A nanobody against a bacterial single-stranded DNA-binding protein

The target is a single-stranded DNA-binding protein from Pseudomonadota, possibly one domain of it: MQFVRLGEFFAAARITGPTHNLLQIRLGGPLDGFPICERLAGTGECRHKPLNEDQLVQHVLRGVAEANQHLGSAYVVSHIRYVENDTPPEKAYGFMAMRIVEHYHNGGAFESGLSTEQDG

The starting binder is a nanobody, numbered sequentially along its chain: QVQLQESGGGLVQAGGSLRLSCAASGSISDADFMGWYRQAPGKQREFVAISYGGRMYYAGSVKGRFTISRDNAKNTVYLQMNSLEPEDTAVYYCNVLLGRTDYWGQGTQVTVSA

Predicted complex (target, then binder):
Amino acid sequence: MQFVRLGEFFAAARITGPTHNLLQIRLGGPLDGFPICERLAGTGECRHKPLNEDQLVQHVLRGVAEANQHLGSAYVVSHIRYVENDTPPEKAYGFMAMRIVEHYHNGGAFESGLSTEQDG
Amino acid sequence: QVQLQESGGGLVQAGGSLRLSCAASGSISDADFMGWYRQAPGKQREFVAISYGGRMYYAGSVKGRFTISRDNAKNTVYLQMNSLEPEDTAVYYCNVLLGRTDYWGQGTQVTVSA
């Protein structure tokens, strides 16, 4: 799993063989209300059915809550970005959210951009 | 160790209302994640409503009709269901996440007749 910082977003990328998952979250301060979700357009080359946003969001929030309880922390997600036709199932995004929060909490490095395979 | 028991289900006509309760056998005041899920016959269990860090999130199909709440003094989670539709017919499950442990209730049947 690759950890990347994309502006104000902390991201995890899981790209292994046929699998492609990108989750971006903004860890918020005193923002009220539910996370603002942005569904990013997928590539025309690989096509899965669109991910169910409601399922994805609840998994992300669950993953953050699990990380908080394990770490004794209180991180809050203000924004979620995901690629609409990435690899199912939506529950993978809960694991990815938990790992982003753990990596951030433990002072882990976030790269400045996504890595691509050399020679394609 | 927490045990959850749902109640308040039953048969109701379309357009009606029900209030589901989920009573916990111990304190849930420290839970940051609580929710209601449902499963209709032949379908996968689906998300209905969650409370996360004092914020509430709803599935698109129930938003504006259902409200999740809790009463910490009674160790109870509620789901107020208004403007019920036949498509809301399902077994409803309460879920609480405490200390990375999932607790689930046994479920309560909601049946909405046309």

Each effect reported here, like each structure, comes from a computational model of the interface rather than from measurement.

The first mutant is Asp32Leu, in the binder's CDR1, where the aspartate only grazes the target's Gln69. The predicted effect is negative, and the model finds no reliable placement for the binder. So faint a contact does not explain the loss, and the starting design remains the baseline.

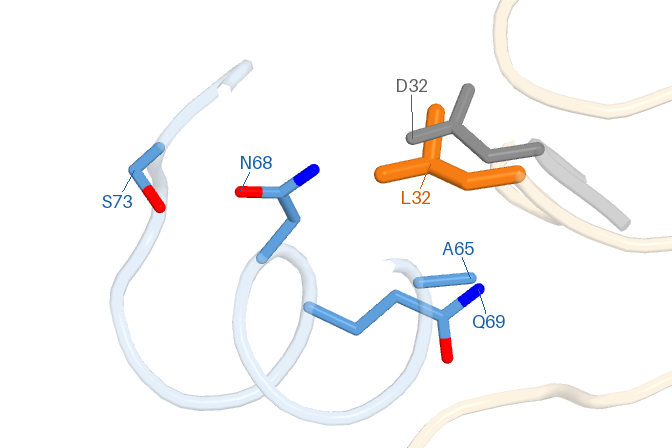
Asp32Leu near Ala65, Asn68 and Gln69, with the old side chain in gray, the new one in orange and the target's residues in blue. In every panel, a dashed line is a polar contact in that particular model; a bond that most other predictions lack is treated as absent in the text.

Tyr57Trp/Tyr58Asp/Leu97Asn alters CDR2 and CDR3 together. Tyr57 lies against the target's Phe34 and Val57 and hydrogen-bonds to Asp54, while Tyr58 brushes Phe34 and Asp54. Leu97 rests on Glu66, its backbone bonded to Gln69. This mutant comes out behind in the prediction, with an uncertain binding geometry. A new carboxylate near Asp54 could be unfavorable, but no single mutation can be blamed.

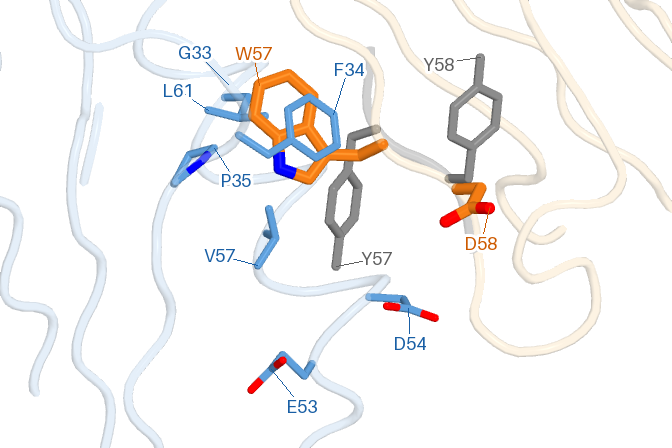
Tyr57Trp and Tyr58Asp, laid onto the baseline pose, near the target's Phe34, Asp54 and Val57.

Asp32Glu/Ile50Asn/Asn95Asp lengthens the acid near the target's Gln69, replaces an isoleucine that contacts Gln58 and Leu61, and charges an asparagine hydrogen-bonded to Arg62. The modelled interaction gets weaker, and no dependable pose emerges. Putting a polar amide against Leu61 is one plausible cost, though the mutations are not tested separately.

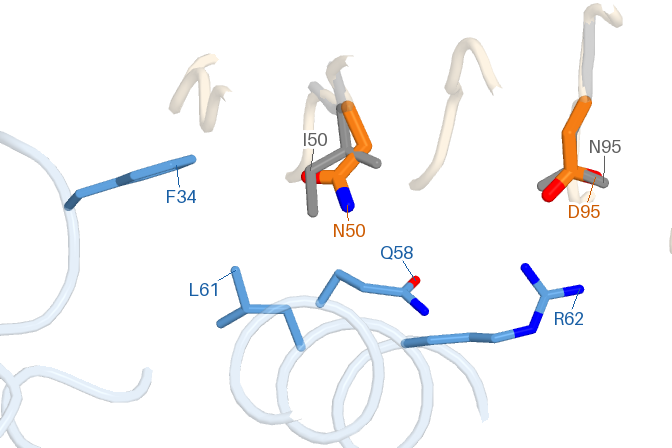
Ile50Asn and Asn95Asp, laid onto the baseline pose, near the target's Gln58, Leu61 and Arg62.

Met56Ile changes a CDR2 residue that just reaches the target's Phe34. Predicted affinity decreases, and the binder's position becomes uncertain. There is little contact to lose, so the cause may be that isoleucine, which branches close to the backbone, suits this loop poorly.

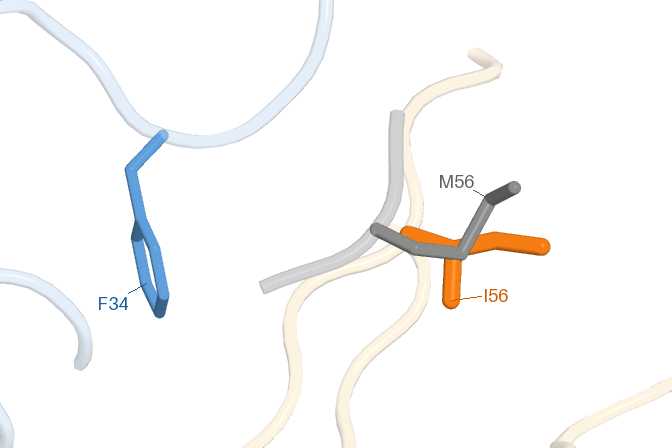
Met56Ile beside the target's Phe34.

Gly99Leu adds a side chain to a CDR3 residue whose backbone hydrogen-bonds to the target's Gln69. The mutation is predicted to stabilize the complex greatly, and it enters the baseline. Leu99 keeps that bond and makes no new contact itself. Elsewhere, the binder's Tyr37 gains a hydrogen bond to Arg62 and Tyr57 meets Pro35, while Ile50 leaves Leu61 and Tyr52 leaves Leu61 and Val64. Replacing a flexible glycine may steady the loop in a useful shape.

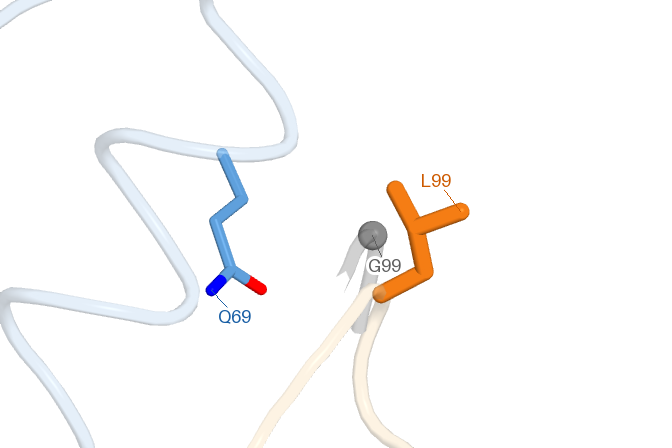
Gly99Leu beside the target's Gln69.

Leu98Ile rearranges the neighboring CDR3 side chain, which has only a glancing contact with the target's Gln69. The predicted effect is strongly negative, and the model can no longer place the binder with confidence. The contacts offer no explanation, although branching next to the backbone might disturb the loop.

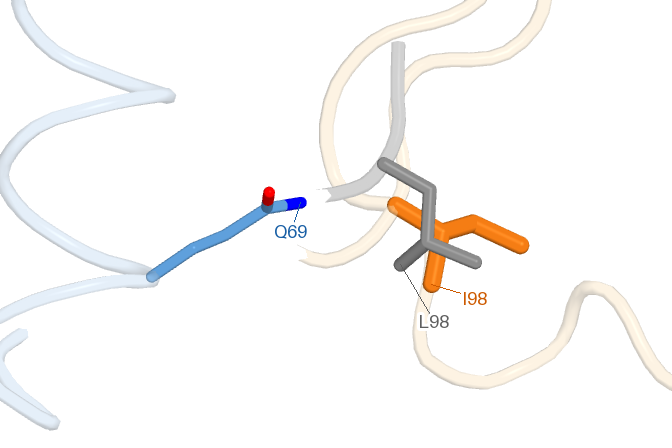
Leu98Ile beside the target's Gln69.

Tyr52Val shrinks a CDR2 residue that, in the current baseline, sits on the target's Ala65 and hydrogen-bonds to Asn68. The modelled interaction gets weaker. Valine hardly reaches Ala65 and has no hydroxyl to offer Asn68, which suggests that this site on the helix needs both length and a polar tip.

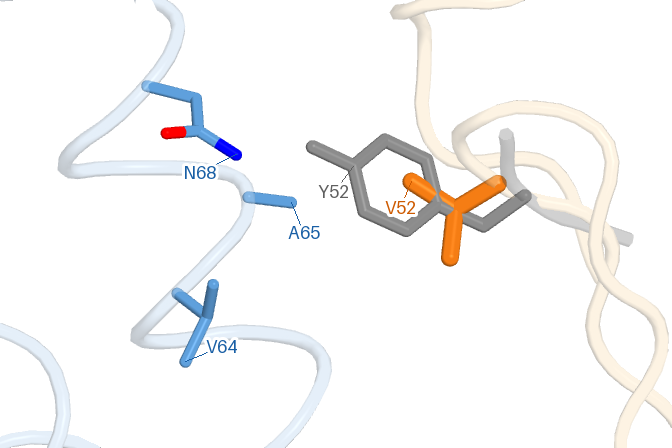
Tyr52Val facing the target's Val64, Ala65 and Asn68.

Arg55Met removes a charge from CDR2, where the arginine lies along the target's Val76 and hydrogen-bonds to the backbone of Leu31. Predicted affinity increases, and the mutant becomes the baseline. Met55 settles among Pro30, Pro35, Leu61, Val76 and Val77, a nonpolar pocket that probably suits a flexible, uncharged chain better than a guanidinium group. Next door, the binder's Met56 now contacts Phe34 and forms a backbone hydrogen bond with Gly33. Tyr57 trades Phe34 and Pro35 for Val57, and Tyr37 loses its bond to Arg62.

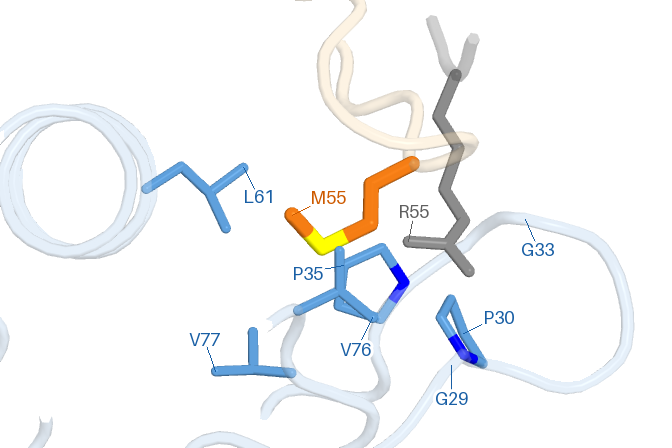
Arg55Met among the target's Pro30, Pro35, Leu61, Val76 and Val77.

Met55Ala/Tyr57Val/Leu97Arg replaces that pocket-filling methionine, the tyrosine that touches the target's Asp54 and Val57, and the leucine that lies on Arg62 and Glu66 and bonds to Gln69 through its backbone. The mutant comes out far behind in the prediction, without a trustworthy pose. The smaller CDR2 side chains probably leave nonpolar surface uncovered, and Arg97 could repel Arg62, but their shares cannot be separated.

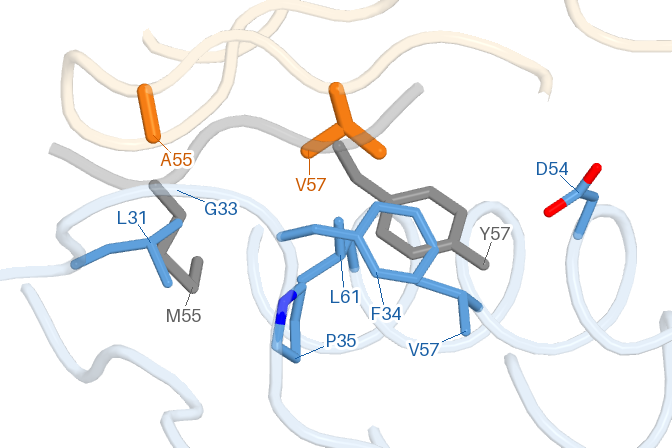
Met55Ala and Tyr57Val near the target's Pro35, Asp54, Val57 and Leu61.

Arg100Leu changes a CDR3 arginine that skims the target's Glu66, Gln69, His70, Met98 and Glu102. It is predicted to destabilize the complex severely. Leu100 does pack against Glu66, Gln69 and His70, with a backbone bond to Gln69, and the binder's Ile50 and Tyr52 also gain contacts. However, Met55 loses Leu61 and Val77, and Leu97 loses Arg62. A positive charge near the glutamates, together with a well-seated Met55, seems to be worth more than the added packing.

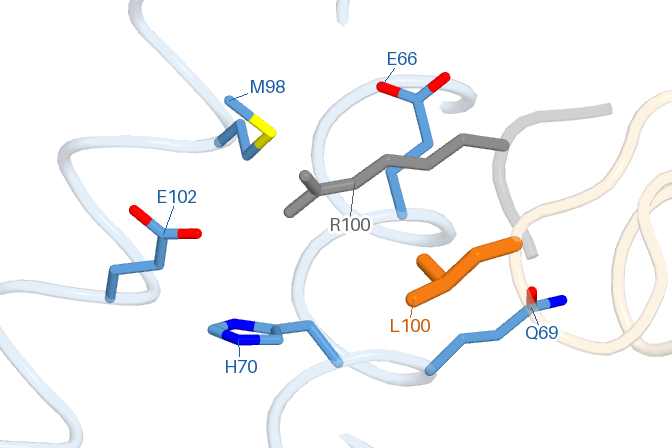
Arg100Leu near the target's Glu66, Gln69, His70 and Glu102.

Leu97Tyr puts an aromatic ring where the binder's leucine lies across the target's Arg62 and Glu66. The predicted effect is positive, and Tyr97 joins the baseline. It keeps both the packing on Arg62 and the backbone bond to Gln69, and it now hydrogen-bonds to Glu66. The binder's Tyr37 and Asn95 also bond to Arg62, and Ile50 returns to Leu61. Tyrosine probably fits because it offers a flat face to the arginine and a donor to the glutamate.

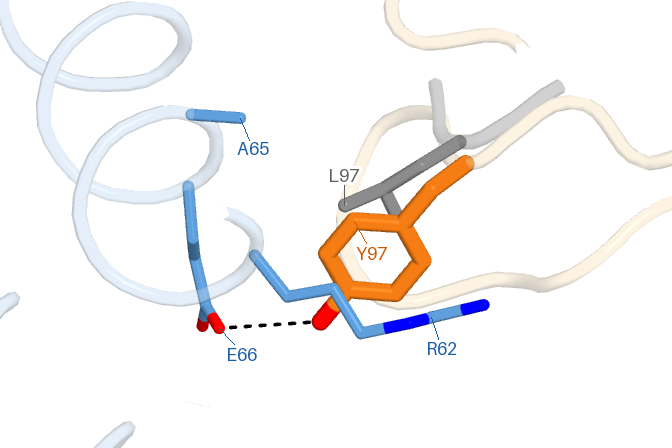
Leu97Tyr beside the target's Arg62, Ala65 and Glu66.

Tyr52Ile tries another aliphatic residue in place of the binder tyrosine that contacts Ala65 and Asn68. Predicted affinity decreases. Isoleucine maintains the packing on Ala65 but not the hydrogen bond to Asn68. The binder's Tyr57 gains Leu61, while Met56 loses Phe34 and Asn95 loses Arg62. Since valine also lacks the bond to Asn68, the tyrosine hydroxyl probably matters, perhaps along with its ring.

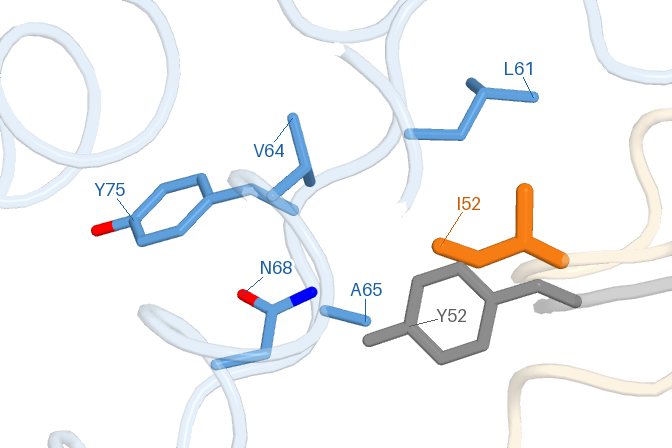
Tyr52Ile facing the target's Val64, Ala65 and Asn68.

Leu99Arg introduces a charge at the CDR3 position whose backbone holds the target's Gln69. The modelled interaction is essentially unchanged, and the baseline keeps leucine. Arginine preserves the same backbone bond. That such different side chains perform alike supports the idea that the earlier gain comes from replacing glycine.

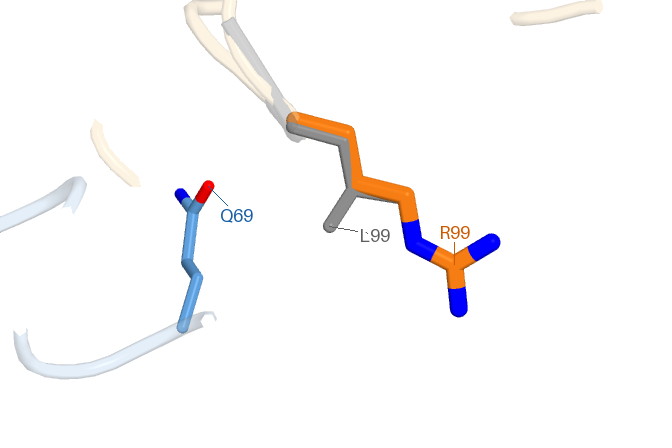
Leu99Arg beside the target's Gln69.

Tyr57Ile removes a CDR2 ring that at this stage rests on the target's Val57. The predicted effect is strongly negative, and no convincing pose is found. Isoleucine is hydrophobic too, so nonpolar character alone appears insufficient, and the site may need the reach and breadth of an aromatic ring.

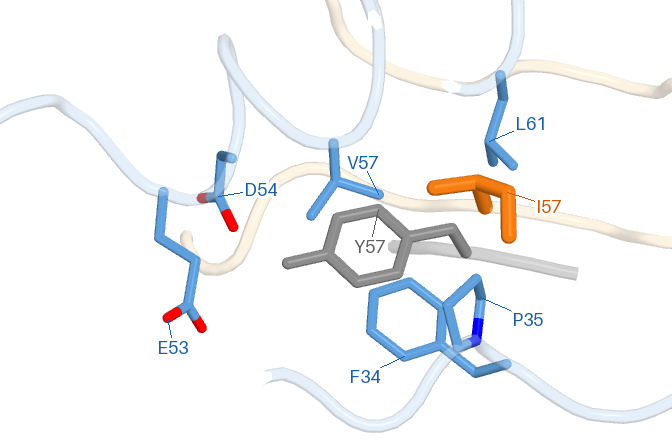
Tyr57Ile near the target's Pro35, Asp54 and Val57.

Tyr97Gly strips away the binder side chain that covers the target's Arg62 and bonds to Glu66. The modelled interaction gets much weaker. The binder shifts, and the backbone at position 97 now bonds to Arg62 instead of Gln69. Leu98 moves onto Ala65 and Glu66 and Leu99 onto Arg62, while Ile50 loses Leu61, Tyr52 loses Asn68 and Met55 loses Pro30. A substantial side chain here apparently keeps both loops in register with the target.

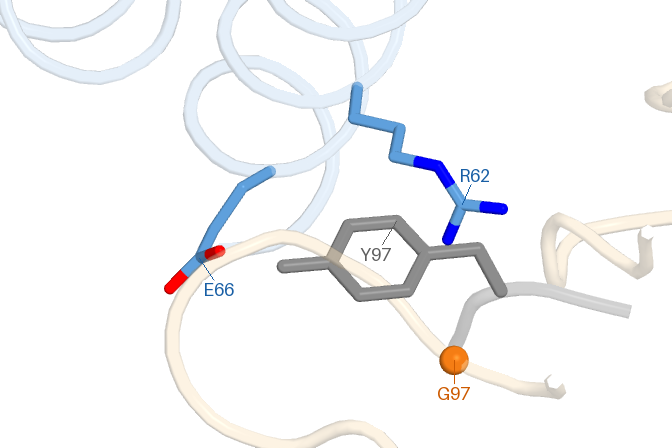
Tyr97Gly beside the target's Arg62 and Glu66.

Phe33Ala/Tyr57Trp/Leu98Asn involves all three CDRs. Phe33 lies on the target's Leu61, Arg62 and Ala65, Tyr57 rests on Val57, and Leu98 grazes Gln69. The mutant comes out ahead in the prediction and is adopted as the baseline. Trp57 spreads over Pro35, Cys37, Asp54 and Val57 and hydrogen-bonds to Asp54, whereas Ala33 and Asn98 make only marginal contacts. The binder's Ala31 gains a backbone bond to Gln69, Ile50 reaches Arg62 and Tyr52 regains Val64. The larger ring may contribute, as may the room left by Phe33, but neither is isolated. Tyr57Trp also belongs to an earlier losing combination, so its value may depend on its companions.

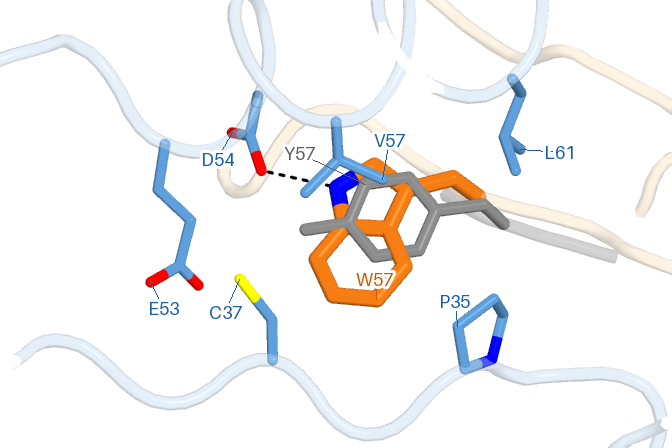
Tyr57Trp against the target's Pro35, Cys37, Asp54 and Val57.

This last baseline, Phe33Ala/Arg55Met/Tyr57Trp/Leu97Tyr/Leu98Asn/Gly99Leu, is the best design overall. It comes out far ahead of the start in the prediction, with a confidently modelled interface.

Its sequence is: QVQLQESGGGLVQAGGSLRLSCAASGSISDADAMGWYRQAPGKQREFVAISYGGMMWYAGSVKGRFTISRDNAKNTVYLQMNSLEPEDTAVYYCNVYNLRTDYWGQGTQVTVSA

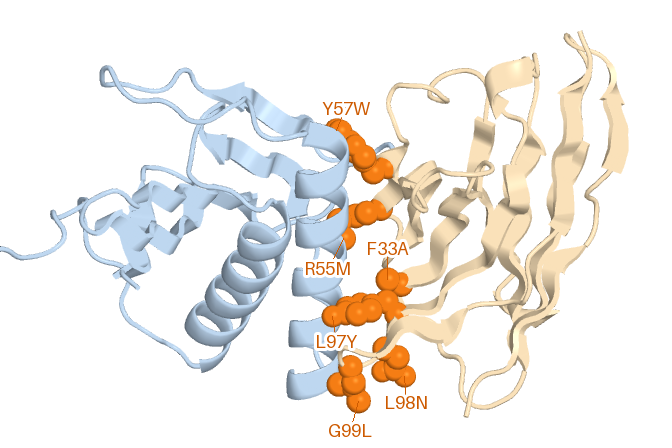
The final complex, with the target in pale blue, the binder in pale orange and the side chains that differ from the start as orange spheres.

The predictions favor a binder that follows the target's helix from Asp54 to His70 and covers the nonpolar patch beside it. In CDR2, they favor a flexible hydrophobic chain, methionine, at position 55 for the pocket between Pro30, Pro35, Leu61, Val76 and Val77. They also favor a large aromatic residue at 57 near Asp54 and Val57, and tyrosine at 52 to reach Asn68. The binder's Tyr37, Phe47 and Ile50 support these by contacting the helix around Gln58.

In CDR3, the predictions favor tyrosine at 97 across the target's Arg62 and Glu66, and leucine or arginine rather than glycine at 99, where the backbone binds Gln69. Charges are complementary in the final model, with the binder's Arg100 paired to Glu66 and its Asp102 to Arg62. The changes to avoid are aliphatic replacements at 52 and 57, glycine at 97, and leucine in place of Arg100. Even lightly touching positions call for care, since leucine at 32 and isoleucine at 56 or 98 each lower predicted affinity.